Client: My target is a MarR family transcriptional regulator from Desulfovibrionales, possibly just one domain of it, and my binder is a nanobody.

The target sequence: MLKPQDIVILLKLSLEPDRPWSYNQLAYELRMSASEVHKGIGRAEHAGLFNRQQKRPHRMALDEFLLHGVKYAFAPDLGPVTRGIPTAFSAPVVHCELSAREGEMDVYVWPFSEGNVRGIGLSPLYKSVPEAAVGDAGLYAALALLDAIRIGRVREKRLAERLLSEMLDRATT

The starting nanobody: EVQLVESGGGLVQTGDSLRLSCAASGSDSSIRDGAWFRQAPGKQRELVARVDSDDDTEYADFAKVRFTISRDTAKQTVYLQMSSLRPEDTAVYYCAVDIRLRVYWGQGTQVTVSS

Structure prediction before any mutation:
Amino acid sequence: MLKPQDIVILLKLSLEPDRPWSYNQLAYELRMSASEVHKGIGRAEHAGLFNRQQKRPHRMALDEFLLHGVKYAFAPDLGPVTRGIPTAFSAPVVHCELSAREGEMDVYVWPFSEGNVRGIGLSPLYKSVPEAAVGDAGLYAALALLDAIRIGRVREKRLAERLLSEMLDRATT
Amino acid sequence: EVQLVESGGGLVQTGDSLRLSCAASGSDSSIRDGAWFRQAPGKQRELVARVDSDDDTEYADFAKVRFTISRDTAKQTVYLQMSSLRPEDTAVYYCAVDIRLRVYWGQGTQVTVSS
């Protein structure tokens, strides 16, 4: 059965689809155990999201799941205001020139003791996400956009869907 | 910009020793964690050894007895001391380091062990 951390693995692989990888290499980069990466790719393959022959995510199926499925399968788990790493449209890597009023936009963070931003705590898809994201701007942007989709505010969700799809399209071209 | 310089590879004979070095340079190149990986032709890149910020180490089974990983915080260098080398240790060895939560990979250094 697909788990939230499997999406972290799939996003990492989708952003560099032609880059060779091994379970141990991904584990080091994602701050996961090699066993968890191996199990996660197995779950993703069983779910129809990973192509074993090509050693990459099934691009069209993953797009469908990210845009339409993930917010129901892995609904956001919100907690109290805390210190952390900003996500969704609070993330600096995805901050765009929206005309949204800043005083009316909630700030979301992944809880993280070394973070400098206070906001509504949003449990990351996996415990390692704050560290893995800070060290990988592309992965950070993808995870933050996915969180905006998961939170589901209409205007923000529509923009995040477009930006995430564009990011993944650029990775394959 | 962080740069990694790997050195110490080469051609050696069975039973020889080699010391691989991976030095980080550039602005704020403090290594938190370091690791050595290797990739033989036709195989996947595999972990050889890693060392974390507390100097705790982890080794692959084939490396536990014969290889030692260490780091030198003053030189910002990660070492892999390899002893009792065997032909099956022939591979490209890659350094990986975590600096300010970003993972950097070396370009690889060839180690060839002849019988």

Where does it sit?

Consultant: On a largely helical patch around the target's Tyr28, including Asn24, Gln25, Glu29 and Arg31, with Glu131 and Val134 on another helix. Numbering is sequential along each chain, with no antibody scheme. Every structure and outcome here is computed rather than measured. Each step is compared with the best design so far, the reference.

Client: The nanobody's Val103, in CDR3, rests against the target's Tyr28. Is Val103Ile predicted to be affinity-enhancing, affinity-reducing or affinity-neutral?

Consultant: Affinity-enhancing, so it becomes the reference. Ile103 keeps Tyr28 and also reaches the target's Glu29 and Arg31. Its extra carbon probably fills space beside their side chains.

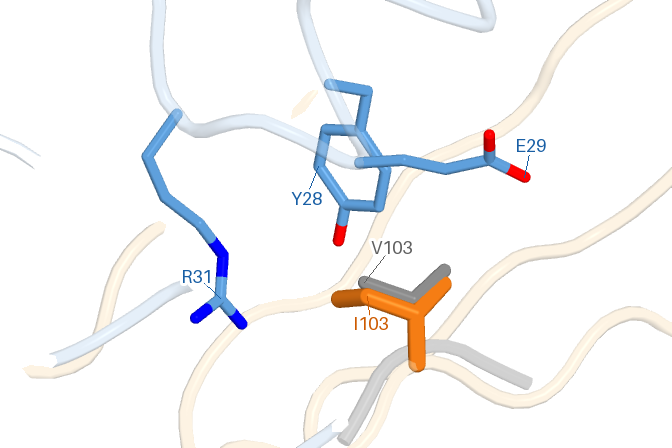
Val103Ile beside Tyr28, Glu29 and Arg31, with the old side chain gray, the new one orange and target residues blue. Only one of the repeated predictions is pictured each time, with dashes for its possible hydrogen bonds; the text follows the consensus of the predictions, so the two can differ.

Client: Arg50, in CDR2, also touches the target's Tyr28. True or false: Arg50Trp is predicted to outperform the reference.

Consultant: False, it would underperform badly. No reliable bound arrangement emerges, so I cannot describe new contacts. A rigid double ring may not fit where flexible arginine does.

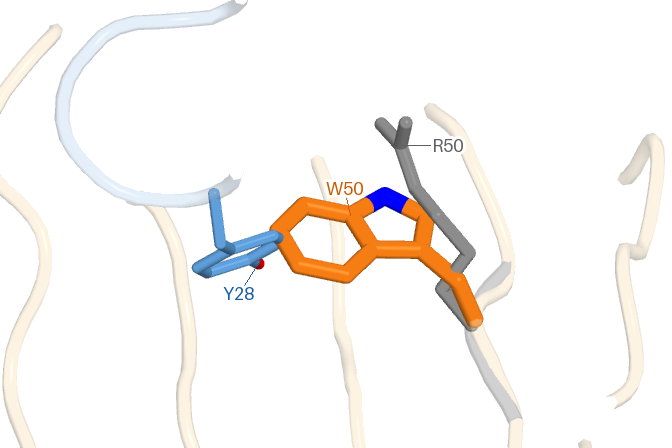
Arg50Trp near the target's Tyr28, laid onto the earlier design's pose.

Client: In CDR3, Ala96 lies against the target's Tyr28, and Asp98 forms a salt bridge with its Arg31. Should I expect Ala96Ser/Asp98Thr to boost binding?

Consultant: No, expect a steep decline, with the docking left uncertain. Threonine lacks the charge for that bridge, and serine adds a hydroxyl beside the ring. Either could be responsible.

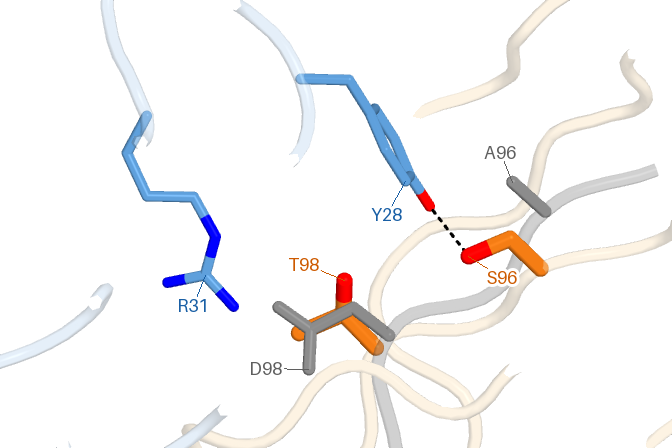
Ala96Ser/Asp98Thr with the target's Tyr28 and Arg31.

Client: Take that alanine against Tyr28 by itself. Is predicted binding better after Ala96Leu, or not?

Consultant: It's much worse, and the nanobody has no dependable placement. Leucine is nonpolar like alanine, so the likely trouble is too little room.

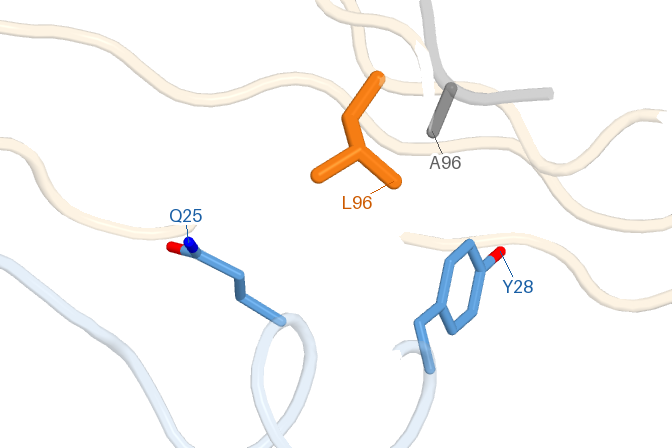
Ala96Leu with the target's Gln25 and Tyr28.

Client: Leu101, in CDR3, touches the target's Glu131 and Val134 and makes a backbone hydrogen bond to its Arg31. Does Leu101Tyr sacrifice predicted binding strength?

Consultant: No, strength improves, and this is the new reference. Tyr101 keeps those contacts, meets the target's Phe112 and hydrogen-bonds to its Glu114. The nanobody's Asp33 also gains a backbone hydrogen bond with Tyr28. A ring tipped with a hydroxyl seems to suit this mixed aromatic and acidic surface.

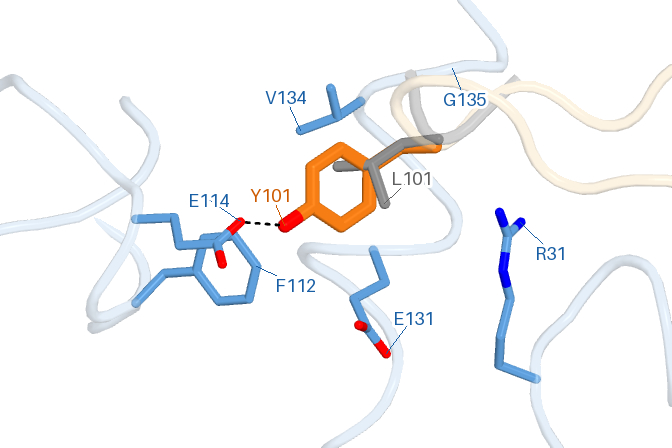
Leu101Tyr among the target's Arg31, Phe112, Glu114, Glu131, Val134 and Gly135.

Client: With Tyr101 now touching Phe112 and bonded to Glu114, is the target predicted to be bound less tightly after Tyr101Phe?

Consultant: Yes, less tightly, so tyrosine stays. Phenylalanine keeps the other contacts at this position but loses the Glu114 bond, and the nanobody's Phe37 loses touch with the target's Gln25. Only the hydroxyl differs, which suggests that its hydrogen bond matters.

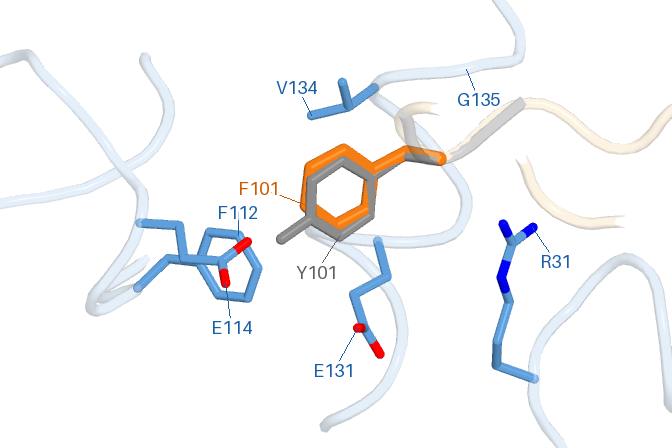
Tyr101Phe among the target's Arg31, Phe112, Glu114, Glu131, Val134 and Gly135.

Client: Ala96 now has a backbone hydrogen bond with Tyr28 as well, and CDR3's Arg102 leans on the target's Gly135. How would you categorise the predicted effect of Ala96Phe/Arg102Ser?

Consultant: Strongly affinity-reducing, without a trustworthy complex. Phenylalanine may crowd Tyr28, as leucine seems to, but I cannot separate that from shortening residue 102.

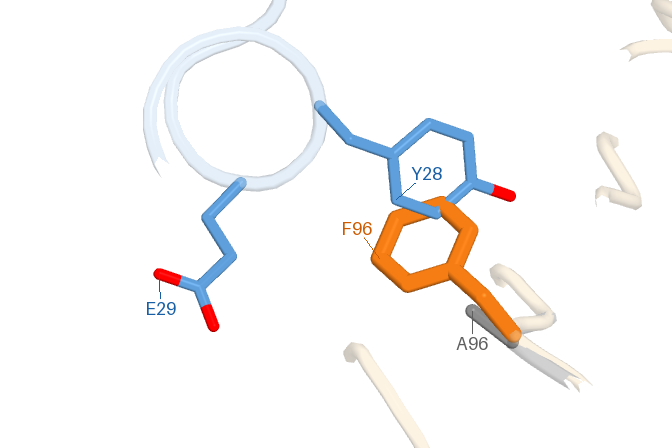
Ala96Phe near the target's Tyr28 and Glu29, laid onto the earlier design's pose.

Client: Ile103 sits against the target's Tyr28 and Arg31. True or false: Ile103Gly would beat the reference in predicted binding.

Consultant: False, it would fall far behind, and its placement is uncertain. Glycine removes the side chain and may loosen the loop. Together with isoleucine's gain over valine, this suggests the position needs nonpolar bulk.

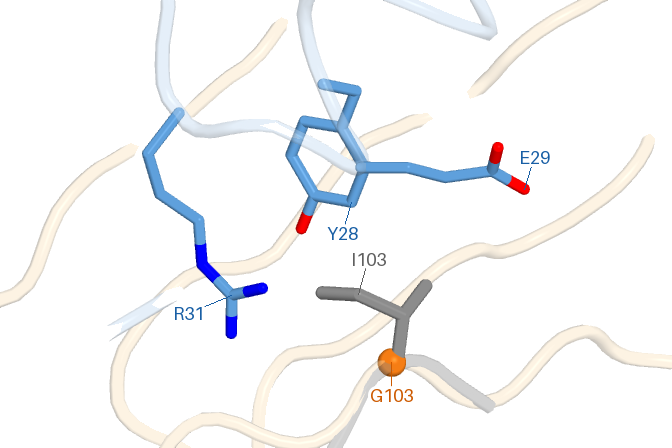
Ile103Gly near the target's Tyr28, Glu29 and Arg31, laid onto the earlier design's pose.

Client: Arg50 only grazes Tyr28 in the reference, while Ala96 lies against it. Should I expect a boost from Arg50Met/Ala96Phe?

Consultant: No, expect a large decline, with no credible docking. Crowding at 96 could be enough, so this says little about methionine at 50.

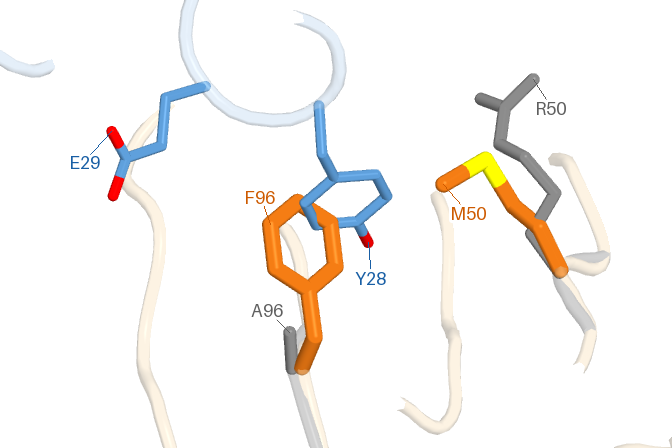
Arg50Met/Ala96Phe near the target's Tyr28 and Glu29, laid onto the earlier design's pose.

Client: Asp54 and Asp56, in CDR2, make no lasting contact with the target. Is modelled binding better after Asp54Arg/Asp56Thr?

Consultant: Better, yes, and the pair joins the reference. Neither new residue touches the target steadily, so contacts don't explain it. The shift toward positive charge or a change in loop shape might, and neither mutation can take the credit alone.

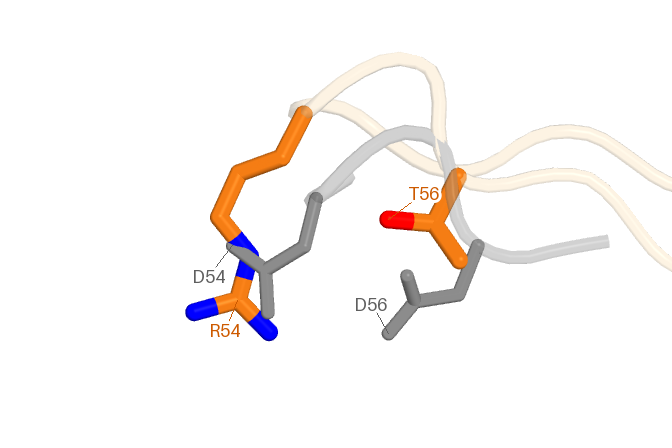
Asp54Arg/Asp56Thr, with no target residue close enough to be drawn.

Client: Gly34, in CDR1, just brushes the target's Tyr28. Does Gly34Leu sacrifice predicted strength?

Consultant: No, strength is roughly preserved, and the reference keeps glycine. Leu34 also only skims Tyr28, though the nanobody's Arg50 settles against that ring. The added bulk probably lies mostly outside the interface.

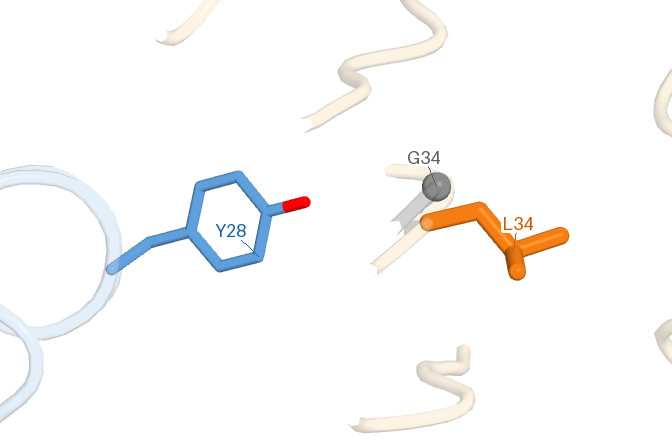
Gly34Leu beside the target's Tyr28.

Client: Ala96 still rests on Tyr28. Is the target expected to be bound less tightly after Ala96Met?

Consultant: Yes, far less tightly, with no convincing bound position. Even a flexible, unbranched side chain appears too large here.

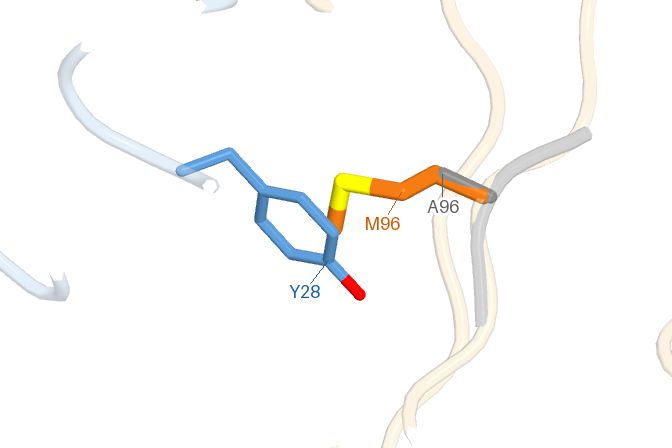
Ala96Met near the target's Tyr28, laid onto the earlier design's pose.

Client: Ala35, in CDR1, contacts Tyr28, and Arg50 is marginal there. Which predicted category fits Ala35Val/Arg50Glu?

Consultant: Sharply affinity-reducing, and the complex is poorly defined. Valine might crowd the ring, or reversing the charge at 50 might disturb its surroundings. This step cannot tell them apart.

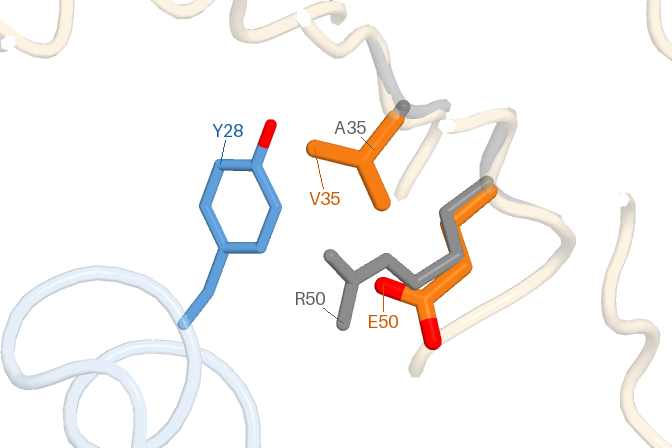
Ala35Val/Arg50Glu near the target's Tyr28, laid onto the earlier design's pose.

Client: Given that same light touch on Tyr28, true or false: Arg50Tyr is predicted to outperform the reference.

Consultant: False, it would do far worse, again without a reliable placement. Arginine's slight contact doesn't explain such a loss. It may support the nanobody's binding face in a way that its replacements cannot.

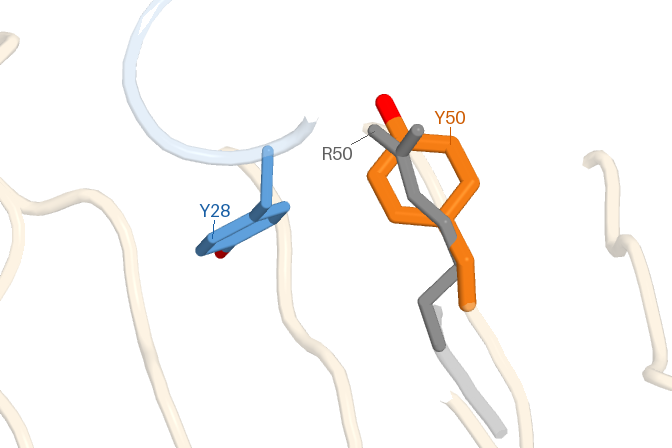
Arg50Tyr beside the target's Tyr28.

Client: Arg100, in CDR3, has no persistent target contact. Should I expect Arg100Asn to boost binding?

Consultant: No, expect essentially no change, so the reference stands. Asn100 also stays clear of the target, probably facing solvent. Evidently not every change of charge matters.

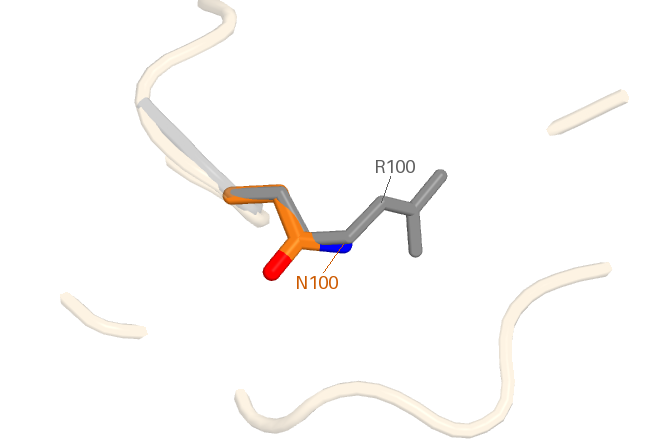
Arg100Asn, with no target residue close enough to be drawn.

Client: Which design comes out best overall?

Consultant: The one carrying Asp54Arg/Asp56Thr/Leu101Tyr/Val103Ile. It is predicted to bind far better than the start, with a confidently modelled interface.

Its sequence: EVQLVESGGGLVQTGDSLRLSCAASGSDSSIRDGAWFRQAPGKQRELVARVDSRDTTEYADFAKVRFTISRDTAKQTVYLQMSSLRPEDTAVYYCAVDIRYRIYWGQGTQVTVSS

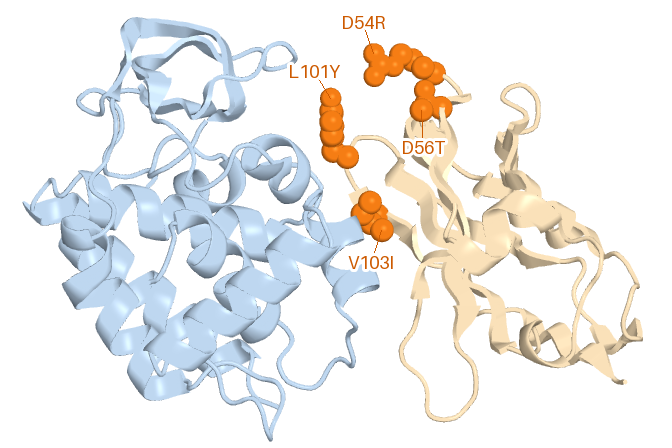
The final complex, with the target pale blue, the nanobody pale orange and side chains that differ from the start as orange spheres.

Client: What does this target want from a binder?

Consultant: The predictions favor a close fit around its Tyr28, supplied by the nanobody's Asp33, Ala35, Phe37, Ala96 and Ile103. They favor alanine at 96, the fuller isoleucine at 103, and tyrosine at 101, whose ring meets the target's Phe112 and whose hydroxyl reaches its Glu114.

The modelled interface also pairs the nanobody's Asp98 with Arg31, Arg32 with Glu131, and framework Trp105 with Glu29, while Gln44 and Arg45 meet the target's Ser22. None of these nanobody residues is tested alone.

In CDR2, the predictions favor keeping Arg50 and taking Arg54 and Thr56 together. They argue against bulk at 96, aromatic rings at 50, glycine at 103 and removing the hydroxyl at 101.